The binder covers a patch of GreA, a bacterial transcription elongation factor, made from strands, the loops between them and the end of a helix. It is mixed ground: acidic spots at E99, E108, D112 and E114, basic ones at R101, R115 and K146, and greasy or aromatic ones at Y103, I113, L118, L124 and Y148. Everything here about structure or binding is computed, not measured, so read it as prediction.

Target sequence (GreA): MEKIHITRNGHAALNDELKRLKTEERPAIIKAIAEARAHGDLSENAEYHSAKEKQGFIEGRIKEIEGILARAEVVDPSRLSGPIKFGATVHLIDEDTEEERVYTIVGEPEADIERGLLNIKSPLARALIGREEGDSVEVRTPGGEKSYERVKGEYV

The binder is a 64-residue minibinder with three helices. In the starting model, helix 1 sets R13 against the target's E99 and E14 among R101, Y103 and Y148. F41 and F42 at the end of helix 2 cover greasy surface, and helix 3 points R48 and R55 at acidic residues.

Starting binder sequence: DDESARRLAALFREIKPLPRLDEDSSFETYRRRFREALADFFGFNVPRADELAERLARRAVERR

Computed backbone of the complex, before any changes:
């Protein structure tokens, strides 16, 4: 069985989502299906069909999370050091805007770019791996290269 | 919330290196361009990528 690296925080977040799905979402959808059945003709009942679709999503997500957790190797970034690698919190200066951007390099299951959780497999993360303080990094796009400077990694 | 709005705005500025978001372009063209930009930086497996691209495109149109 191949293991996947997930940060301590990501592992906790997946467990929290799993608990919510099992204790809140699953019971709620079961109740909604039962109520829809009480309304009669199931073949034309949009309420019933919508609820069944949502049930499939909920059960699918539960199985997905359980599979991830079974394969997880939990990494505590605070115990790491050295050049930028999995678990690093990376500070970058966007050369175009001169604004600081902060990303934490994490496993794919916990990635969420809106929260600054950068998938280790992403082009940006791949460009950052192995970099050291003060380095510059370039990411190629169809519109040209996007450059960051003054890269700084830390393990928190 | 306010933090979510700030993060969207920051992401918009970071990936809007697209030099030619034509003011006459359709909303779907904006959405497609942002979806491509997300992939260029963060790969094709961005969670809720289609929804995020739509939000970024909406922001771009509002700022025209």
């Amino acid at each position: 069985m191949e293991k996947i690296h997930i940060t301590r925080n990501g592992h906790a977040a997946l467990n929290d989502e799993l608990k919510r799905l099992k204790t809140e979402e699953r019971p709620a959808i079961i109740k909604a299906i039962a109520e829809a059945r009480a309304h009669g003709d199931l073949s034309e009942n949009a309420e019933y069909h919508s609820a069944k679709e949502k049930q499939g999503f909920i059960e699918g997500r539960i199985k997905e999370i359980e599979g991830i957790l079974a394969r997880a190797e939990v990494v505590d970034p605070s115990r790491l050091s050295g050049p930028i690698k999995f678990g690093a919190t990376v500070h970058l200066i966007d050369e175009d805007t001169e604004e600081e951007r902060v990303y934490t390099i994490v496993g794919e299951p916990e990635a969420d770019i809106e929260r600054g959780l950068l998938n280790i497999k992403s082009p940006l993360a791949r460009a950052l791996i192995g970099r050291e303080e003060g380095d510059s990094v370039e990411v190629r796009t169809p519109g040209g290269e996007k450059s960051y400077e003054r890269v700084k990694g830390e393990y928190v | 919330d306010d933090e979510s709005a700030r993060r969207l705005a920051a992401l918009f500025r970071e990936i809007k290196p697209l030099p030619r978001l034509d003011e006459d372009s359709s909303f779907e063209t904006y959405r497609r361009r942002f979806r491509e930009a997300l992939a260029d930086f963060f790969g094709f497996n961005v969670p809720r990528a289609d929804e995020l691209a739509e939000r970024l495109a909406r922001r771009a149109v509002e700022r025209r």

Each round mutates the parent sequence, meaning the best design so far. A mutation is carried forward only if the prediction improves.

## Round 1: positions 43 and 47

The mutations are G to Y at position 43 and P to M at position 47. In the parent sequence, G43 sits in the loop after helix 2, just within reach of the target's S122 and P123. P47 starts helix 3 and grazes A111.

Computationally, the binder carrying both mutations binds far less favorably than the parent sequence, which stays. The model no longer settles on a placement, so there are no new contacts to read. Both new side chains are bulkier than what they replace, and crowding is a plausible cause, though the pair can't be separated.

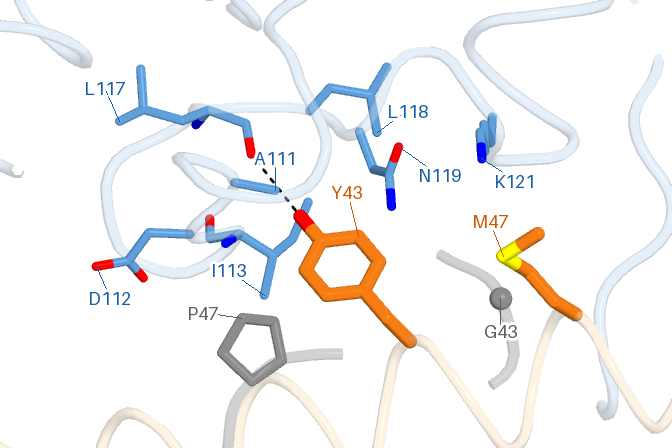
Close-up of G43Y and P47M, with the old side chains in gray, the new ones in orange and target residues A111, D112, I113, L117, L118, N119 and K121 in blue. Dashes in these pictures mark polar contacts in a single prediction; some don't hold up in repeat predictions, and the text doesn't count them.

## Round 2: positions 11 and 47

Here L becomes E at position 11 and P becomes E at position 47. L11 is on helix 1, at the edge of contact with the target's R101, and P47 again only grazes A111.

Assessed together, these mutations leave the binder far behind the parent sequence in the prediction, so neither is kept. The docked arrangement is lost. Position 47 now faces a stretch holding D112 and E114, so a new negative charge there may be repelled, but E11 could equally be at fault.

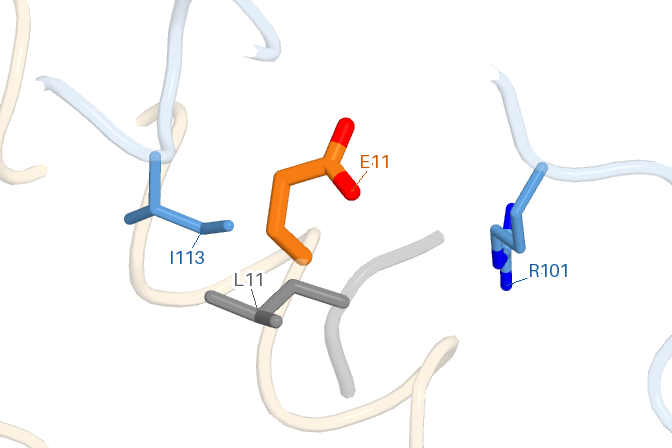
Close-up of L11E, with target residues R101 and I113.

## Round 3: positions 11 and 52

The mutations are L to N at position 11 and L to I at position 52. L11 has the same marginal contact with R101, while L52, on helix 3, packs against the target's E114.

Our model suggests that the pair strongly hinders recognition of the target, and the parent sequence stands. Again no reliable pose comes out. L to I is a mild swap and L to N trades a greasy side chain for a polar one, so N11 looks the likelier problem, but that is a guess from chemistry.

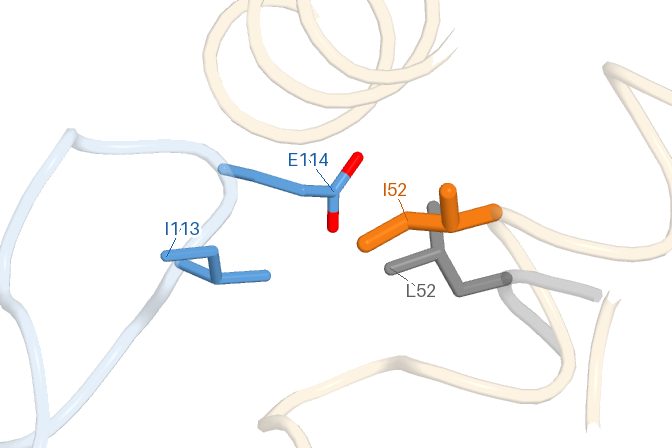
Close-up of L52I, the variant laid onto the earlier design's pose, with target residues I113 and E114.

## Round 4: position 59

One mutation, R to Y at position 59. R59 lies late in helix 3 and has no steady contact with the target.

Computationally, the binder carrying Y59 binds more favorably than the parent sequence, so it becomes the new parent. Y59 doesn't touch the target either. What changes is on helix 1: the backbone of A10 now hydrogen-bonds to the target's R101, and R13 comes near that same arginine, like charge facing like. The contacts don't show how position 59 brings this about.

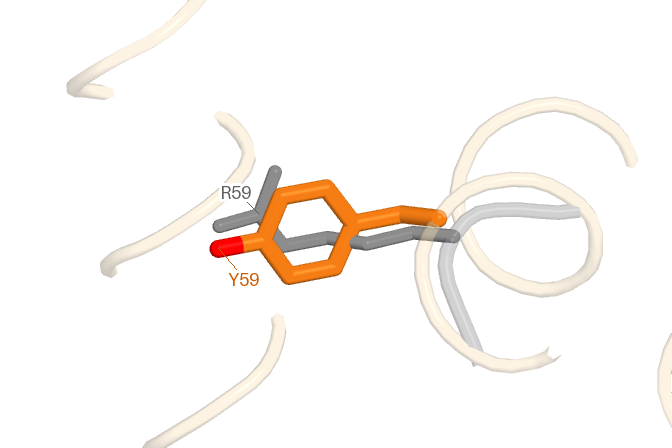
Close-up of R59Y, with no target residue close enough to be drawn.

## Round 5: positions 14 and 45

On the Y59 parent, E becomes V at position 14 and N becomes D at position 45. E14 is busy: a salt bridge with the target's R101, hydrogen bonds to Y103 and Y148, packing on all three, and a backbone hydrogen bond to K146. N45, in the loop before helix 3, packs on E108 and hydrogen-bonds to it.

Assessed as a pair, the mutations make the binder underperform the parent sequence by a wide margin in the prediction, and both are dropped. The model finds no dependable pose. V14 can't replace E14's charge or its side-chain hydrogen bonds, and D45 sets a negative charge beside a negative E108. Either could hurt.

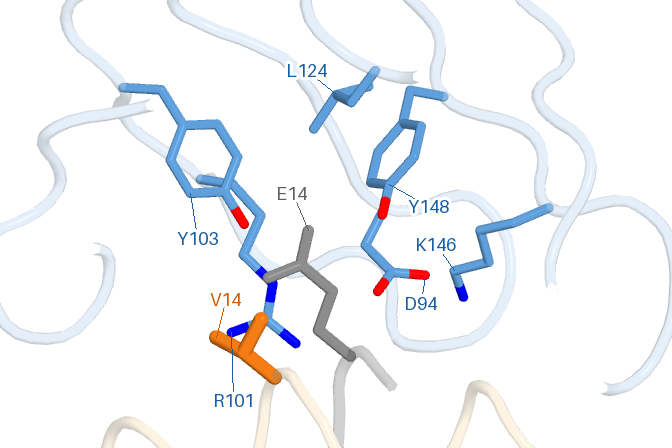
Close-up of E14V, with target residues D94, R101, Y103, L124, K146 and Y148.

## Round 6: positions 14 and 52

E becomes D at position 14, and L becomes F at position 52. E14 has the contacts just described, and L52 packs on the target's E114.

Our model suggests that this combination strongly hinders recognition of the target, and the parent sequence is unchanged. No trustworthy placement survives. D14 keeps the charge but is shorter, while F52 is larger than leucine, so lost reach and added bulk are both candidates.

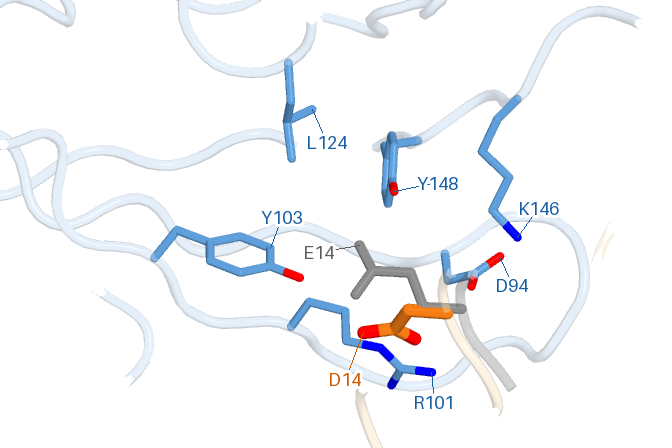
Close-up of E14D, the variant laid onto the earlier design's pose, with target residues D94, R101, Y103, L124, K146 and Y148.

## Round 7: positions 44 and 51

F becomes Q at position 44, in the loop after helix 2, and E becomes G at position 51, on helix 3. Neither old residue has a steady contact with the target.

Computationally, the binder carrying both binds more favorably than the parent sequence, and both are carried forward. The Q44 side chain hydrogen-bonds to the target's backbone at A111 and I113 and packs on I113. G51 still touches nothing. R7 now packs on E114 and L11 on I113, while D40 loses its packing on T141 and P142, and F41 its backbone hydrogen bond with L124. Q44's polar side chain probably helps, though G51's share is unknown.

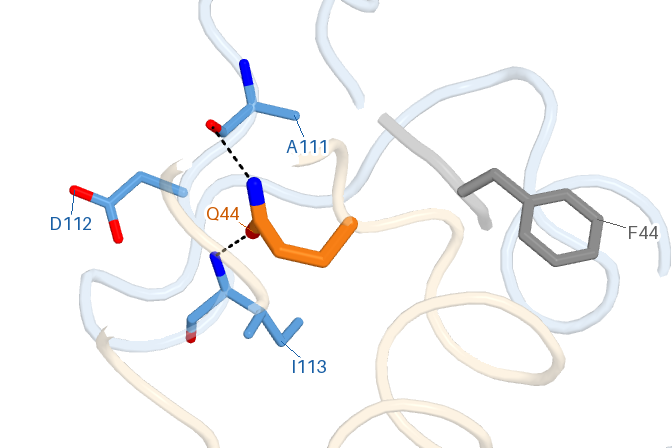
Close-up of F44Q, the old binder laid onto the new pose, with target residues A111, D112 and I113.

## Round 8: position 27

F becomes L at position 27, near the start of helix 2. F27 has no steady contact with the target.

Assessed on its own, L27 performs about like the parent sequence in the prediction, so the parent keeps F27. The new leucine doesn't reach the target either. One greasy side chain replaces another away from the interface, which fits a flat result.

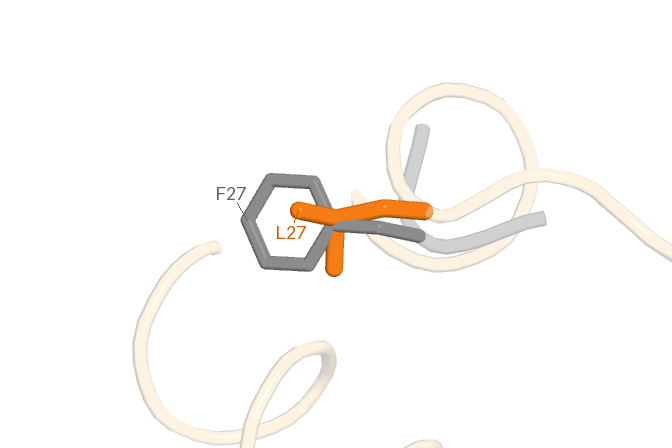
Close-up of F27L, with no target residue close enough to be drawn.

## Round 9: positions 14 and 44

E becomes D at position 14, and Q becomes S at position 44. In the current parent, E14 also packs on the target's K146 and lies close to D94, a like charge. Q44 has its hydrogen bonds to the backbone of A111 and I113.

Our model suggests that the pair strongly hinders recognition of the target, and the parent sequence remains. This time the pose is readable. D14 keeps the salt bridge with R101 and the hydrogen bonds to Y103 and Y148, but loses its packing on Y103, K146 and Y148 and the backbone hydrogen bond to K146. S44 has no steady contact at all. Both new side chains are shorter, which probably costs reach.

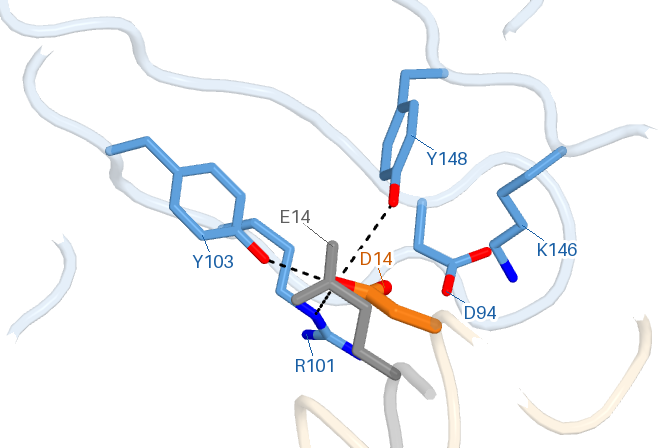
Close-up of E14D, with target residues D94, R101, Y103, K146 and Y148.

## Round 10: positions 17 and 48

P becomes K at position 17, near the end of helix 1, and R becomes I at position 48, at the start of helix 3. P17 packs on the target's D96. R48 packs on D112 and forms a salt bridge with it.

Computationally, the binder carrying both mutations binds far less favorably than the parent sequence, so neither is kept. The model can't place it with confidence. I48 has no charge to offer D112, which likely hurts. K17's part can't be isolated.

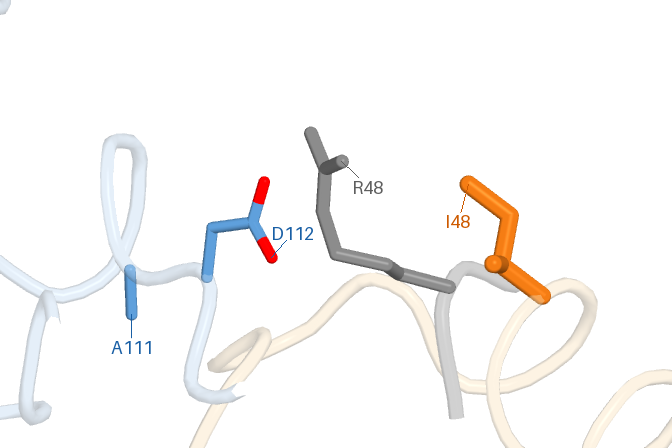
Close-up of R48I, the variant laid onto the earlier design's pose, with target residues A111 and D112.

## Round 11: position 13

R becomes W at position 13, on helix 1. R13 packs on the target's E99 and pairs with it in a salt bridge, while sitting near the like-charged R101.

Assessed alone, W13 leaves the binder far short of the parent sequence in the prediction, and R13 stays. The tryptophan only brushes T97 and K146. F42 gains packing on Y103 and L118, but R7 loses E114, P17 loses D96 and L18 loses K146. The likely reason is the missing positive charge opposite E99.

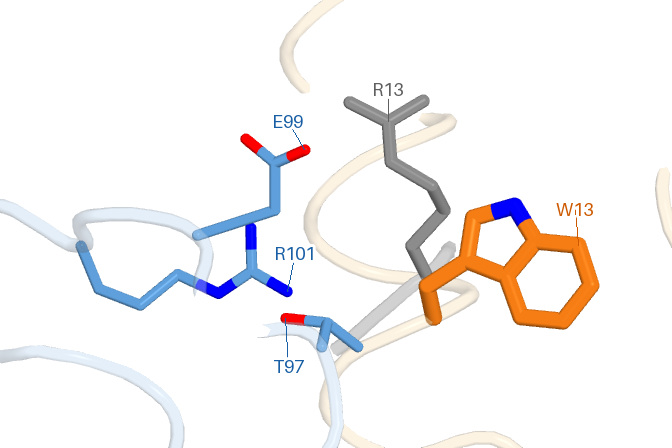
Close-up of R13W, with target residues T97, E99 and R101.

## Round 12: position 42

F becomes I at position 42, at the end of helix 2. F42 packs on the target's I113 and L124.

Our model suggests that I42 strongly hinders recognition of the target, so F42 stays. No clear pose is left to inspect. Isoleucine is still greasy, but smaller and not aromatic, so it probably fills this spot less well.

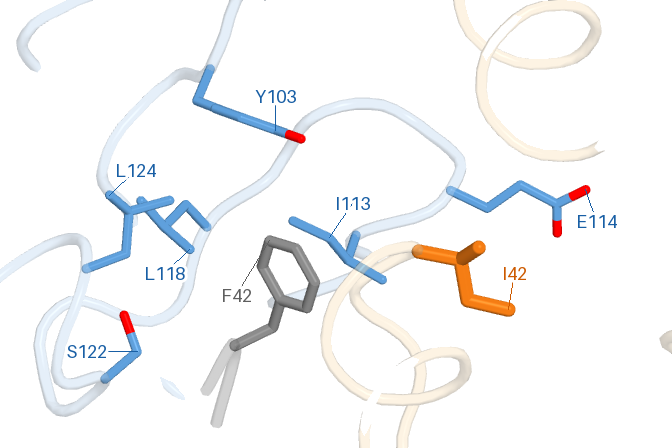
Close-up of F42I, the variant laid onto the earlier design's pose, with target residues Y103, I113, E114, L118, S122 and L124.

## Round 13: positions 45 and 48

N becomes T at position 45, and R becomes A at position 48. N45 hydrogen-bonds to the target's E108 and packs on it, and R48 holds its salt bridge with D112.

Computationally, the binder carrying this pair binds far less favorably than the parent sequence, which is kept. The predicted complex loses its definition. A48 gives up the charge that faces D112, a likely cost, though T45 may contribute.

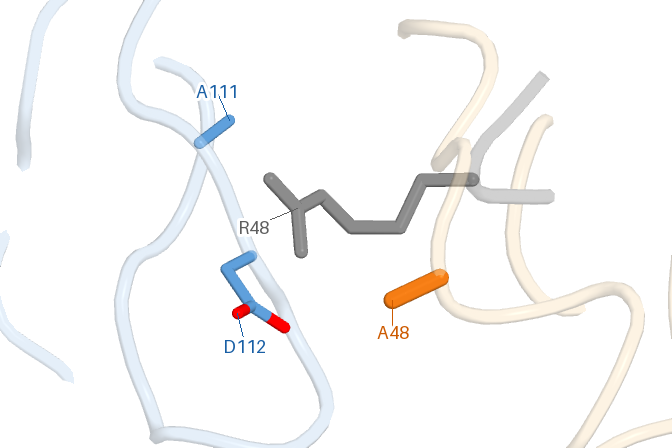
Close-up of R48A, the variant laid onto the earlier design's pose, with target residues A111 and D112.

## Round 14: positions 11 and 18

L becomes M at position 11 and F at position 18, both on helix 1. L11 packs on the target's I113, and L18 on G144, E145 and K146.

Assessed together, these mutations put the binder far below the parent sequence in the prediction, and both are dropped. M11 keeps I113 and adds E114, but F18 swaps its three contacts for G143 alone. Packing by R7 on E114, R13 on E99 and E14 on K146 also disappears. The bulkier F18 may sit poorly here, though the pairing with M11 leaves that open.

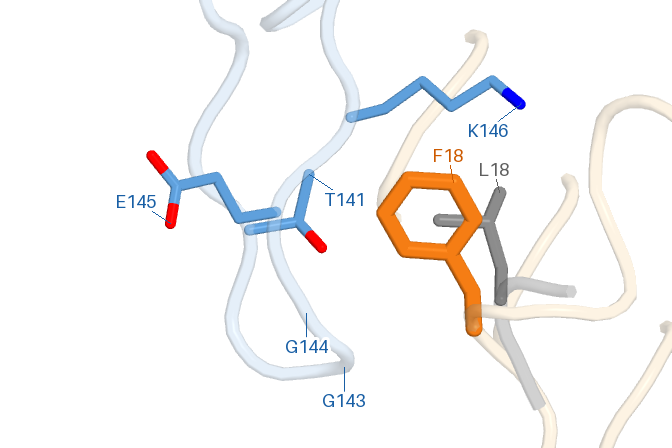
Close-up of L18F, with target residues T141, G143, G144, E145 and K146.

## Round 15: positions 8 and 14

L becomes I at position 8, and E becomes D at position 14. L8 makes only slight contact with the target's E114, and E14 has its full set of contacts.

Our model suggests that this pair strongly hinders recognition of the target, and the parent sequence holds. I8 touches E114 as lightly as before. D14 keeps the salt bridge with R101 and the hydrogen bond to Y103, but loses the one to Y148, the backbone hydrogen bond to K146 and much of its packing. The shorter acid is the likelier cause.

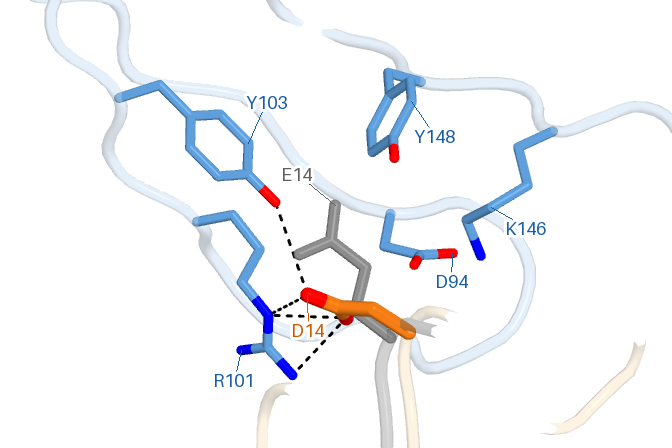
Close-up of E14D, with target residues D94, R101, Y103, K146 and Y148.

## Round 16: positions 42 and 44

F becomes T at position 42, and Q becomes Y at position 44. F42 packs on the target's I113 and L124, and Q44 hydrogen-bonds to the backbone of A111 and I113.

Computationally, the binder carrying both binds far less favorably than the parent sequence, so both old residues stay. The model offers no firm pose. T42 is small and partly polar where a large aromatic was, which probably costs packing, and Y44 may add to the loss.

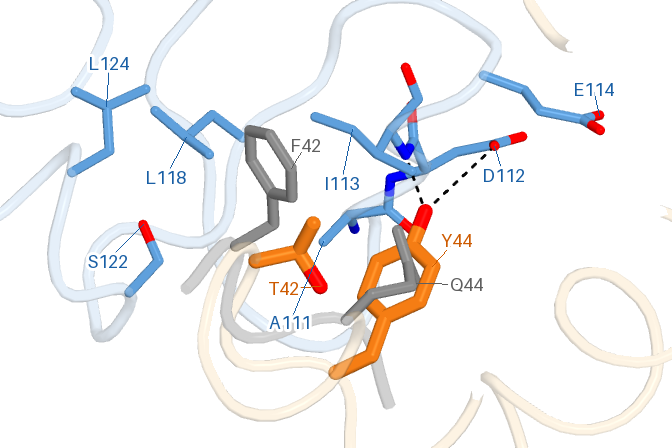
Close-up of F42T and Q44Y, with target residues A111, D112, I113, E114, L118, S122 and L124.

## Round 17: positions 10 and 40

A becomes Y at position 10, on helix 1, and D becomes E at position 40, on helix 2. The backbone of A10 hydrogen-bonds to the target's R101, and D40 lightly touches P123 and T141.

Assessed as a pair, the mutations make the binder underperform the parent sequence by a wide margin in the prediction, and neither is carried forward. Y10 packs on R101 and E40 on P142, but R13 loses its packing on E99, and E14 loses its packing on Y103 and its backbone hydrogen bond to K146. Y10's bulk may disturb helix 1, though E40 isn't ruled out.

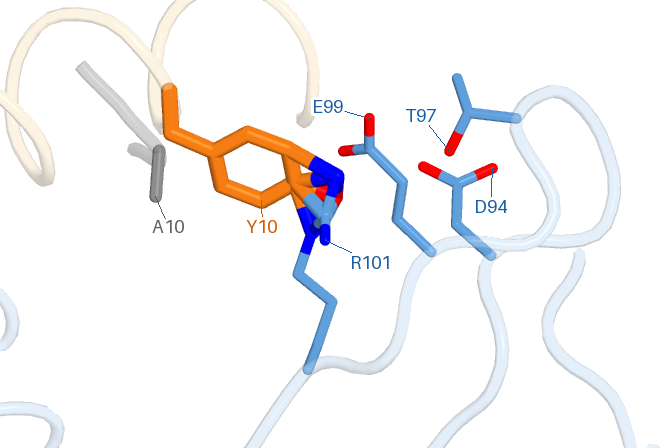
Close-up of A10Y, with target residues D94, T97, E99 and R101.

## Round 18: positions 19 and 22

P becomes V at position 19, at the end of helix 1, and D becomes P at position 22, in the loop that follows. P19 barely meets the target's G143, and D22 has no steady contact.

Our model suggests that the pair enhances recognition of the target, so V19 and P22 join the parent sequence. Neither touches the target steadily, and the backbone hydrogen bond from A10 to R101 is gone. The contacts don't account for the gain.

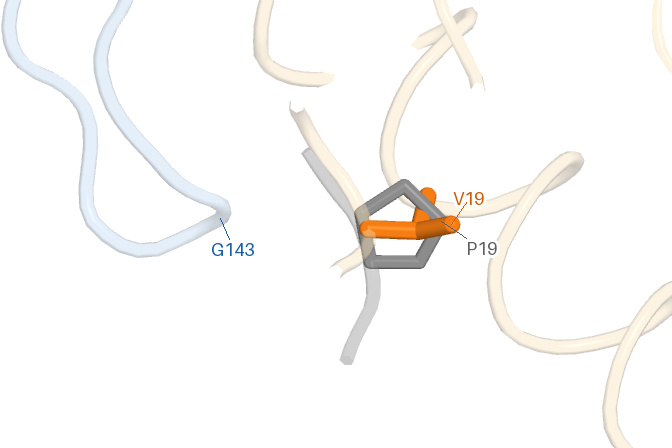
Close-up of P19V, with target residue G143.

## Round 19: position 7

R becomes A at position 7, on helix 1. R7 packs on the target's E114 and sits near R115, a like charge.

Computationally, the binder carrying A7 binds less favorably than the parent sequence, a plain loss, and R7 stays. A7 scarcely reaches E114. D40 gains T141 and P142, and F42 gains Y103 but gives up L124. G43 loses its backbone hydrogen bond to N119, and Q44 its hydrogen bond to the backbone of I113. Losing a long, positive side chain beside E114 is the probable reason.

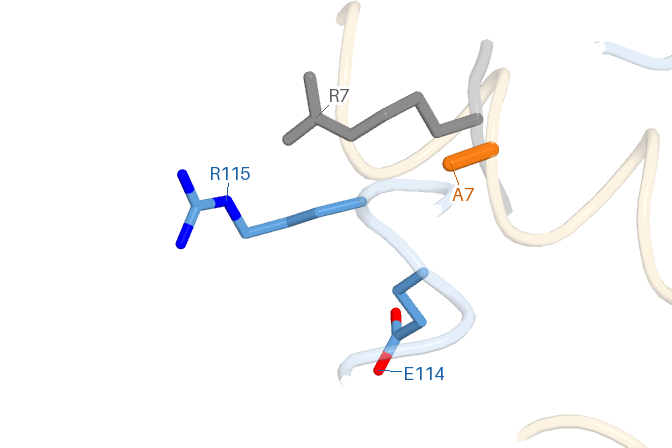
Close-up of R7A, with target residues E114 and R115.

## Where the sequence ends up

The best design is the parent from round 18. It carries Y59, Q44, G51, V19 and P22, and is predicted to bind far better than the starting binder.

Final binder sequence: DDESARRLAALFREIKPLVRLPEDSSFETYRRRFREALADFFGQNVPRADGLAERLARYAVERR

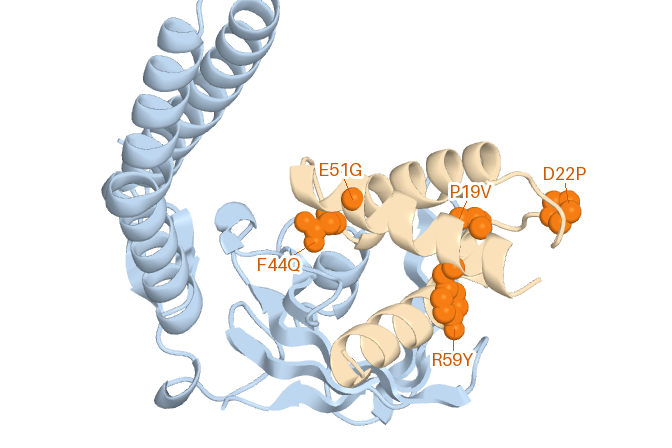
The whole final complex, with the target in pale blue, the binder in pale orange and the side chains that differ from the start as orange spheres.

## What this surface wants from a binder

The predictions favor matching charge along helix 1. R13 opposite the target's E99 and R7 beside E114 both lose out when replaced alone. Position 14 seems to want a glutamate for R101, Y103, K146 and Y148. Aspartate and valine both come out far worse there, though always alongside another mutation.

At the end of helix 2, position 42 favors phenylalanine against I113 and L124: isoleucine fails alone, threonine in company. Next to it, glutamine at 44 suits the exposed backbone around I113, while serine and tyrosine appear only in losing pairs. N45 beside E108 and R48 opposite D112 look worth keeping, with the same caveat. Leucine at 11, 18 and 52 is a reasonable default, but no single mutation tests it.

The predictions speak against removing the arginines that face acidic residues, and against shrinking F42. They also give reason for caution about bulk at positions 10, 18 and 43, and about negative charge near E108 or D112, all seen only in pairs. Finally, some gains come from positions that don't touch the target, such as 59, so residues outside the interface deserve testing too, even when the contacts can't say why they help.